Antibody substitutions against an MmcQ/YjbR family protein

The target is an MmcQ/YjbR family DNA-binding protein from Rhodobacterales. Its site for this antibody Fv spans strands, loops and helical residues.

Target sequence: MTQALEDHAGSLPGAWMVVQWMGAHVFKVGPGQKAKVFAIFADKTGRVTLKCKDAETAAFLIEIGAAEKAPHLPRGGWAAFSLKDVDEADLKERIETSYDAVRATLTKAAQADIPAR

Starting antibody: VH: QVQLVQSGAEVKKPGASVKVSCKGSGYTFTFGYIHWVRQAPGQRLEWIGEIFPVNSQKKYNQKFKGRVTLTVDISASTAYMELSSLRSEDTAVYYCARPDTSSIFEDSFHIWGQGTLVTVSS VL: DVVMTQSPLSLPVTPGEPASISCRSSQSLVDGDGYTDLNWYLQKPGQSPQLLIYGLSNRASGVPDRFSGSGSGTDFTLKISRVEAEDVGVYYCMQDFDYPFTFGQGTKVEIK

The predicted pose of the binder on its target:
């Protein structure tokens, strides 16, 4: 499951991965150092941290117990999803939602260098 | 502790090339970009470019296009900046710098090498 | 290229007094998530630059709280609430919003 989700994240246009944060697999979109994080896979927690459509969506999912609060992310809109308890197809969709939301925050110049999906 | 240690000062003639090394220690070398910045005497800091060690992805300041080459040797945890066709206005202290990879949202130049003076004179 | 313009270029100060340095960018440095890509560095005499402030107003680790950053999308201010002798050096604003990354001219802070 985790490998299939990471393969999916890495397949998105302009996506790439770096190992950071004590072994986490951190997926970014965009060029160079201005690339932005859209998915964090942390094996030790059994969760993937993703950006939701908006802050209200993330807050709702956390409130109902469908996700947990993302650690160390002071801006709202992020949530941590169980790799064990959430269906793989749903996680793939949430990865795509996170990617789209984060890609939209890049500068227009950086977005223009990334193929559309 | 995280450190960047650069090679020693160089004296060059116009038209020559210089290659400055930057060895990283105290962190996983592939975890972040290495940036190069120079400072001519009495002048502002000037960004030269960046390289990502794991895939050698590069960005250059257009001012140096064609004269600067950034490379890495992952096995030696060392980045290199080579500047060719040197002129007297290339006399400067050359720094390598990197972000702190303990925070995935920090993209500033947190760690700096000690600097390498390159003097270009006839 | 994004042009960064600092003022003043020279700032003589008296220890214990406040100091303020201005920086202006030729375009907005606010990205699509509201983060402002404006940083401040201090270069003490004979040293490499050191990061003071990143992302407009965040102090880097180990930086005293007498340093603060603020501003809008194009106008930025570094404040030192009470200058100490160790604060002398050249202060640079820097944008990492768009390539190439660029620095201001520097503001030399020195004791009167």
């Amino acid at each position: 499951m985790t490998q299939a989700l990471e393969d999916h994240a890495g397949s998105l246009p302009g996506a790439w991965m770096v190992v950071q944060w004590m072994g986490a697999h951190v997926f970014k979109v965009g060029p160079g150092q201005k690339a932005k994080v859209f998915a964090i896979f942390a094996d030790k927690t059994g969760r993937v941290t993703l950006k939701c459509k908006d802050a209200e969506t993330a807050a709702f999912l956390i409130e109902i117990g469908a996700a947990e609060k993302a650690p160390h992310l002071p801006r709202g809109g992020w949530a941590a999803f169980s790799l064990k308890d959430v269906d793989e197809a749903d996680l793939k969709e949430r990865i795509e939602t996170s990617y789209d939301a984060v890609r939209a925050t890049l500068t227009k110049a950086a977005q223009a260098d990334i193929p559309a999906r | 502790q995280v450190q960047l240690v650069q090679s020693g000062a160089e004296v060059k003639k116009p038209g020559a090339s210089v290659k400055v090394s930057c060895k990283g220690s105290g962190y996983t070398f592939t975890f972040g970009y290495i940036h190069w910045v120079r400072q001519a005497p009495g002048q502002r800091l000037e960004w030269i470019g960046e390289i990502f060690p794991v895939n050698s992805q590069k960005k250059y300041n257009q001012k140096f296009k064609g004269r600067v080459t950034l490379t890495v040797d992952i096995s030696a945890s060392t980045a290199y900046m080579e500047l060719s066709s040197l002129r007297s206005e290339d006399t400067a202290v050359y720094y390598c710098a990197r972000p702190d990879t303990s925070s995935i949202f920090e993209d500033s130049f947190h760690i700096w090498g000690q600097g390498t003076l390159v003097t270009v004179s006839s | 290229d994004v042009v960064m313009t600092q003022s003043p270029l020279s700032l003589p100060v008296t220890p214990g007094e406040p100091a303020s340095i201005s920086c202006r960018s030729s375009q907005s440095l606010v990205d699509g998530d509201g983060y402002t890509d404006l940083n401040w560095y201090l270069q003490k005499p004979g040293q490499s630059p050191q990061l003071l402030i990143y992302g407009l107003s965040n102090r880097a680790s180990g930086v005293p709280d007498r340093f603060s950053g603020s501003g809008s999308g194009t106008d930025f201010t570094l404040k030192i609430s009470r200058v100490e002798a160790e604060d002398v050096g050249v202060y640079y604003c820097m944008q990492d919003f768009d390539y190439p990354f660029t620095f201001g001219q520097g503001t030399k802070v020195e004791i009167k």

All structures and binding effects here are predicted by computation, not measured. Numbering is sequential along each chain; residues marked VH or VL are the antibody's, and all others are the target's. Each candidate is built on and compared with the reference, the best design so far.

1. Problem: How does VL D31S, in CDR-L1, fare? Solution: Predicted binding is weaker, so the start remains the reference. VL Asp31 forms a salt bridge with Lys36. The candidate cannot be placed reliably, but neutral serine presumably forfeits that charge pairing.

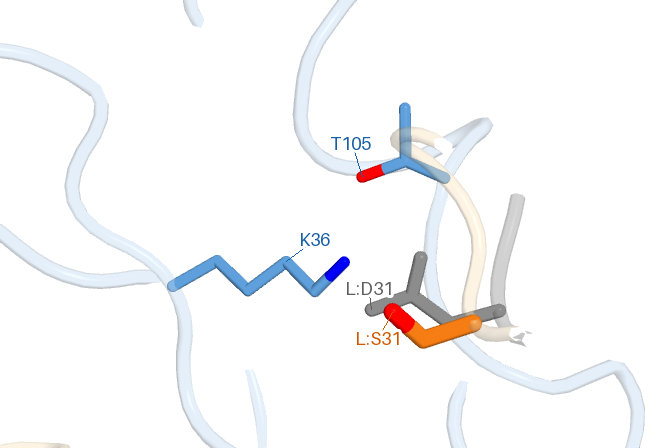
VL D31S, overlaid on the reference pose near Lys36 and Thr105, with the old side chain gray, the new one orange and target residues blue. Only one of the repeated predictions is pictured each time, with dashes for its possible hydrogen bonds; the discussion ignores those that don't recur across predictions.

2. Problem: What follows from VH E50D, in CDR-H2? Solution: The candidate is expected to be a weaker binder and is dropped. VH Glu50 hydrogen-bonds to the Gln33 backbone. Aspartate keeps the charge but may be too short to reach, though its position is uncertain.

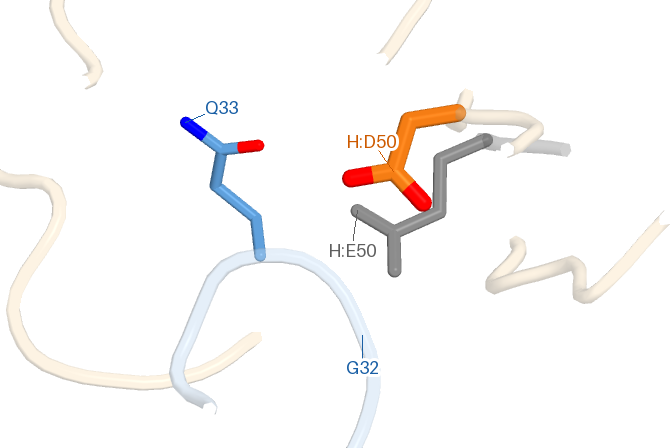
VH E50D beside Gly32 and Gln33.

3. Problem: What does VH Y33P+I104T do in CDR-H1 and CDR-H3? Solution: It weakens predicted binding, and the reference stands. VH Tyr33 lies against Gly32 and Gln33, hydrogen-bonding to the Gly32 backbone, while VH Ile104 meets Gln20, Trp21, Val26, Val37 and Ile40. Proline may distort its loop, and threonine offers less nonpolar surface. No dependable structure emerges, and neither substitution can be singled out.

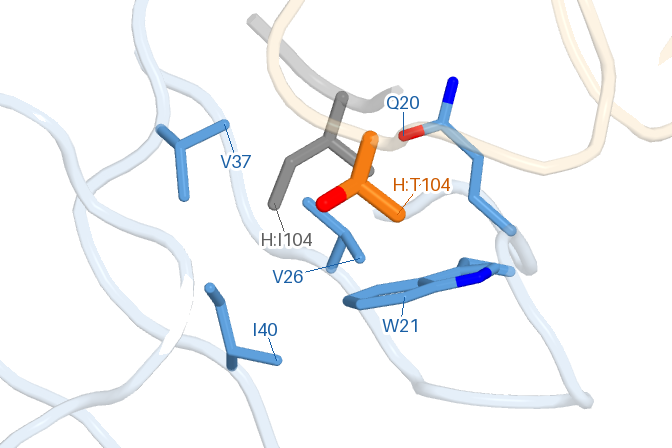
VH I104T among Gln20, Trp21, Val26, Val37 and Ile40.

4. Problem: How does VH E50H + VL F97Q, in CDR-H2 and CDR-L3, compare? Solution: Predicted binding is weaker, and neither is kept. The pair may sacrifice the bond from VH Glu50 to the Gln33 backbone, the packing of VL Phe97 against Thr107, or both. The new contacts are unresolved.

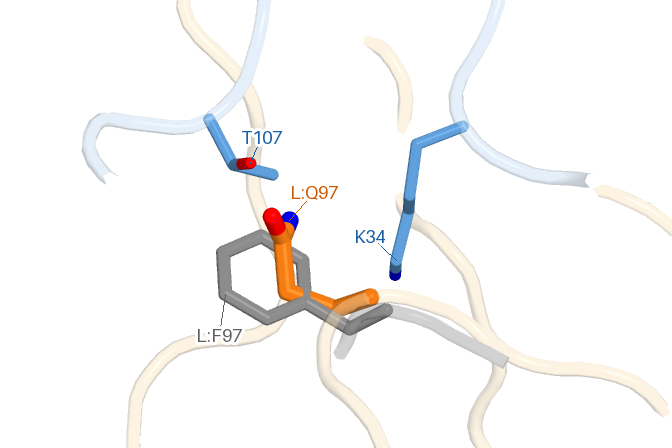
VL F97Q near Lys34 and Thr107.

5. Problem: What happens with VH T30I+Q57N, in CDR-H1 and CDR-H2? Solution: A weaker binder is expected, so the reference stays. VH Thr30 has no lasting target contact, and VH Gln57 only grazes Gly32. The candidate's placement is uncertain, and these contacts do not explain the loss.

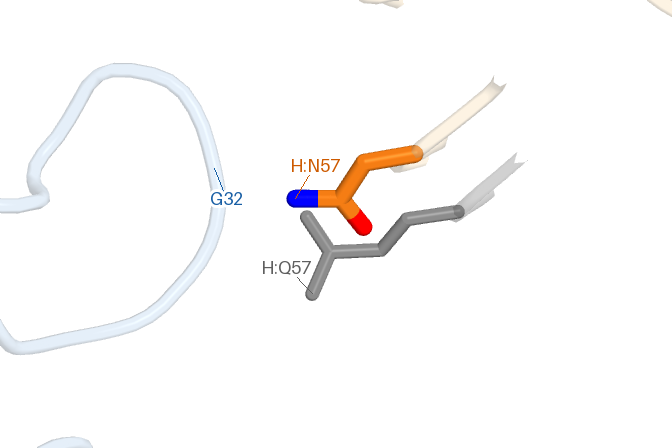
VH Q57N beside Gly32.

6. Problem: What is the effect of VL D37W, in CDR-L1? Solution: Predicted binding is weaker, and aspartate stays. VL Asp37 forms a salt bridge with Lys34. Tryptophan removes the charge and may crowd the lysine, although no trustworthy pose shows this.

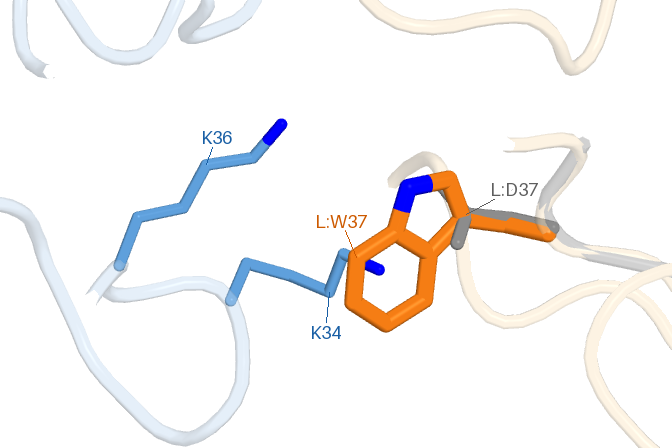
VL D37W, overlaid on the reference pose near Lys34 and Lys36.

7. Problem: How does VL F101Y, in CDR-L3, rank? Solution: It is expected to be a weaker binder and is set aside. VL Phe101 rests against Lys34. The new geometry is unclear, but the added hydroxyl may lack room or a hydrogen-bond partner.

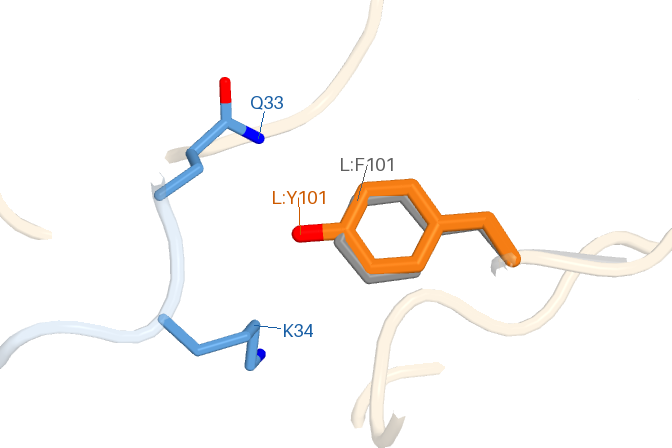
VL F101Y beside Gln33 and Lys34.

8. Problem: What follows from VH Y33F, in CDR-H1? Solution: Predicted binding is far stronger, making this the reference. The ring loses its hydrogen bond to the Gly32 backbone, still covers Gly32 and Gln33, and now meets Trp16. VH Gln57 gains a bond to that backbone, and VL Phe101 gains contact with Gln33. Removing the hydroxyl plausibly lets the ring settle against Trp16 while a neighbour satisfies the backbone.

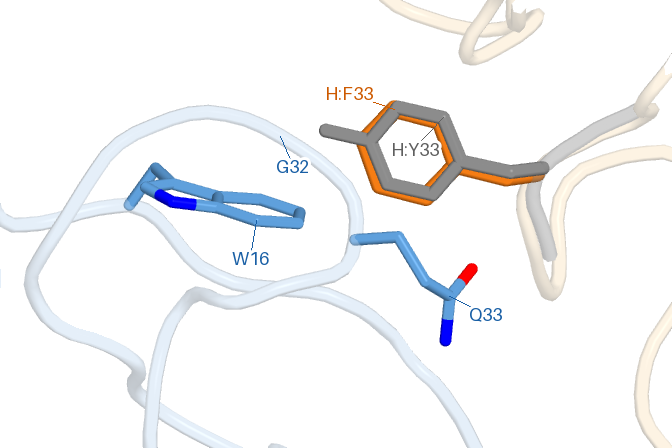
VH Y33F among Trp16, Gly32 and Gln33.

9. Problem: How does VH F31E, in CDR-H1, fare? Solution: The candidate is expected to be a stronger binder and becomes the reference. Like phenylalanine, VH Glu31 touches Gln20 and hydrogen-bonds to it through its own backbone, but the Val19 contact disappears. A polar residue may suit this spot; the contacts alone do not explain the gain.

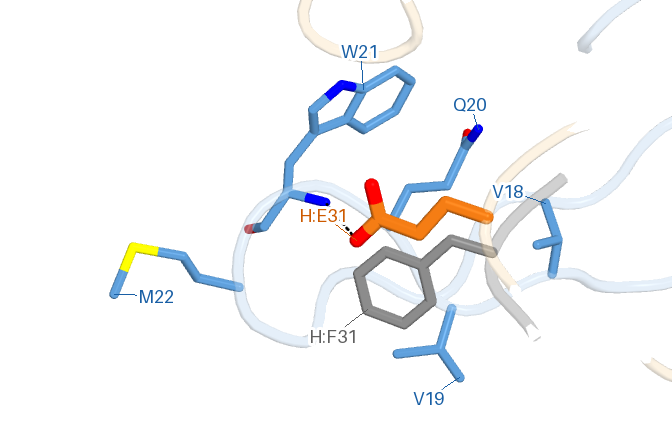
VH F31E near Val19, Gln20 and Trp21.

10. Problem: What does VH E31T+F105N do in CDR-H1 and CDR-H3? Solution: Predicted binding is about the same, so the reference stands. VH Thr31 keeps the backbone bond to Gln20 without the packing. VH Phe105 lies against Val37, Leu73 and Trp78, whereas asparagine merely brushes His72. That aromatic packing seems dispensable, unless the substitutions offset each other.

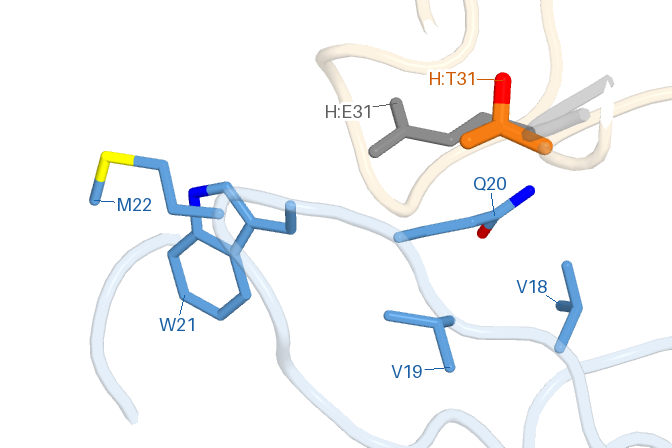
VH E31T near Val19, Gln20 and Trp21.

11. Problem: How does VL G32D+Y99T, in CDR-L1 and CDR-L3, compare? Solution: It is expected to be a far weaker binder and is dropped. VL Gly32 bonds backbone to backbone with Thr105, while VL Tyr99 hydrogen-bonds to the Gln33 backbone and flanks Lys34. Aspartate may disturb the glycine's turn, and threonine lacks tyrosine's reach. The pose is unreliable, and either substitution could be responsible.

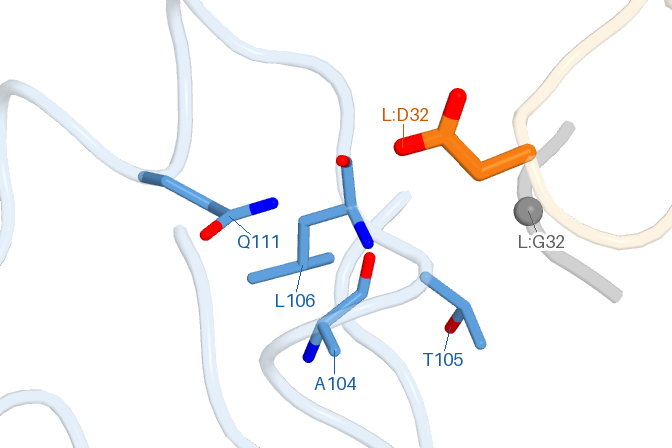
VL G32D near Ala104, Thr105 and Leu106.

12. Problem: What happens with VH I104L, in CDR-H3? Solution: Predicted binding is essentially unchanged, and isoleucine stays. In the current reference, VH Ile104 contacts Trp21 and His72; leucine contacts Gln20, Trp21, Val26 and Ile40. This largely nonpolar patch apparently accepts either shape.

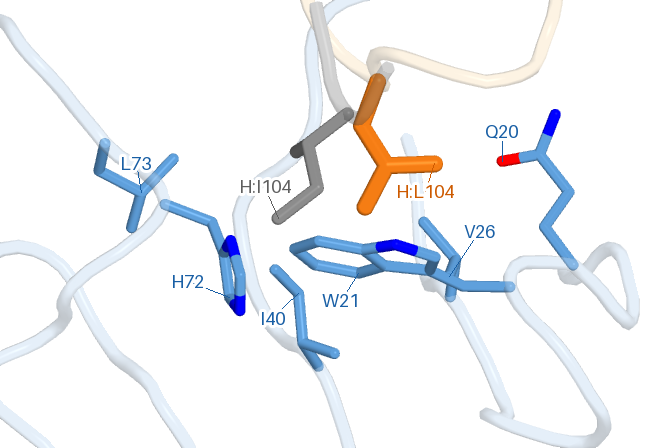
VH I104L among Gln20, Trp21, Val26, Ile40 and His72.

13. Problem: How does VH I104V rank? Solution: A comparable binder is expected, leaving the reference in place. The smaller valine keeps Trp21 and trades His72 for Leu73. Isoleucine, leucine and valine all reach Trp21, which may explain their similar standing.

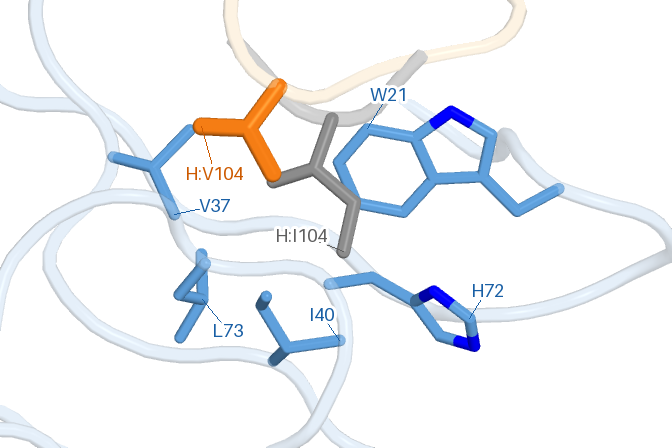
VH I104V near Trp21, His72 and Leu73.

14. Problem: What is the effect of VH F105Y+D107Y, in CDR-H3? Solution: Predicted binding is stronger, and both are carried forward. VH Tyr105 leans on Pro74, whereas phenylalanine meets Val37, Leu73 and Trp78. VH position 107 has no persistent contact in either design. Elsewhere, VH Glu106 gains a hydrogen bond to Gln20 and a salt bridge with Lys28, and the VH Thr101 backbone replaces that of VH Glu31 in bonding to Gln20. The gain may reflect a rearranged loop, with neither substitution isolated.

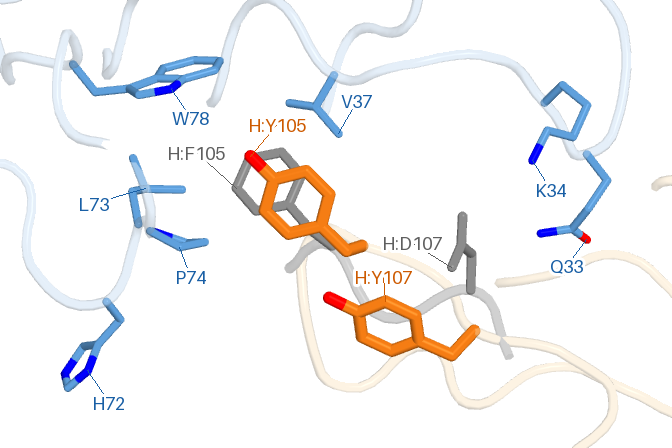
VH F105Y+D107Y with Gln33, Lys34, Leu73, Pro74 and Trp78.

15. Problem: What does VH F52H+S108G do in CDR-H2 and CDR-H3? Solution: This candidate is expected to be a stronger binder and takes over as the reference. Histidine preserves the ring contacts with Trp16 and Val18, and VH position 108 makes no stable contact before or after. VH Glu31 gains a hydrogen bond to the Trp21 backbone, while VH Lys59 leaves Pro31. A more polar ring or a more flexible loop could help, but their effects cannot be separated.

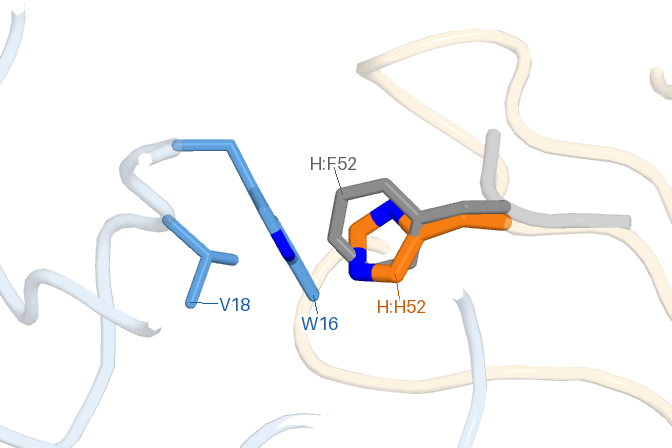
VH F52H beside Trp16 and Val18.

16. Problem: How does VL F101L, in CDR-L3, fare? Solution: Predicted binding is weaker, so phenylalanine stays. Its ring presses against Gln33 and Lys34, whereas leucine holds neither, although VH Glu50 gains packing with Gln33. Together with the tyrosine result, this suggests a preference for a plain aromatic ring.

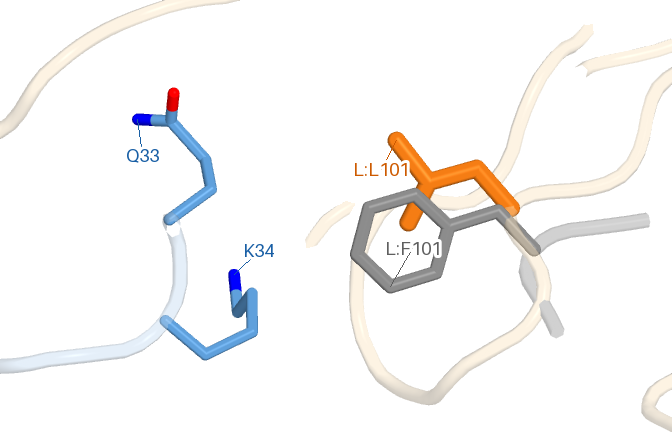
VL F101L beside Gln33 and Lys34.

17. Problem: What follows from VH S103K + VL G32Y, in CDR-H3 and CDR-L1? Solution: A weaker binder is expected, and neither is kept. VH position 103 only skims Trp21 either way. VL Tyr32 lies against Thr105 and Leu106 but lacks glycine's backbone bond to Thr105. VL Asp33 gains a backbone bond to Arg75 yet loses its salt bridge with Lys51, and VH Glu106 loses its bridge with Lys28. The lost polar contacts probably outweigh the additions, though neither substitution is tested alone.

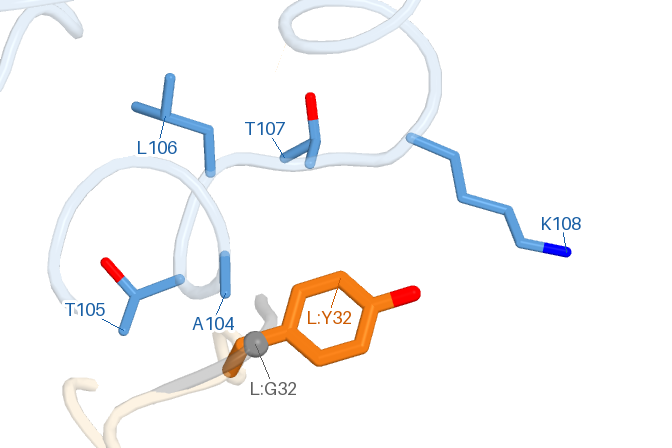
VL G32Y near Thr105, Leu106 and Thr107.

The best design overall is candidate 15, carrying VH F31E+Y33F+F52H+F105Y+D107Y+S108G with VL unchanged. Its interface is confidently modelled, and its predicted binding is far stronger than the start's.

Final antibody: VH: QVQLVQSGAEVKKPGASVKVSCKGSGYTFTEGFIHWVRQAPGQRLEWIGEIHPVNSQKKYNQKFKGRVTLTVDISASTAYMELSSLRSEDTAVYYCARPDTSSIYEYGFHIWGQGTLVTVSS VL: DVVMTQSPLSLPVTPGEPASISCRSSQSLVDGDGYTDLNWYLQKPGQSPQLLIYGLSNRASGVPDRFSGSGSGTDFTLKISRVEAEDVGVYYCMQDFDYPFTFGQGTKVEIK

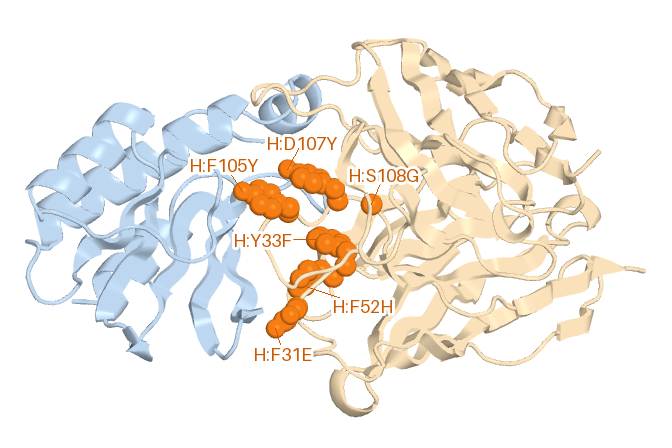
The final complex, with the target pale blue, the antibody pale orange and side chains that differ from the start as orange spheres.

The predictions favor a binder that surrounds the target's Gly32 to Lys34 loop, with hydrogen bonds from VH His35, VH Glu50, VH Gln57 and VL Tyr99, and phenylalanine rings at VH 33 and VL 101. They also favor acids facing lysines: VL Asp31 at Lys36, VL Asp33 at Lys36 and Lys51, VL Asp37 at Lys34, and VH Glu106 at Lys28. An aliphatic side chain at VH 104 suits Trp21, and a ring at VH 52 covers Trp16 and Val18, while VH 31 and VH 105 appear more tolerant.

The same predictions argue against removing the acids at VL 31 or VL 37, shortening VH Glu50, adding a hydroxyl to VH Phe33 or VL Phe101, or replacing the latter with leucine. On the less direct evidence of paired substitutions, they favor keeping VL Gly32 and VL Tyr99.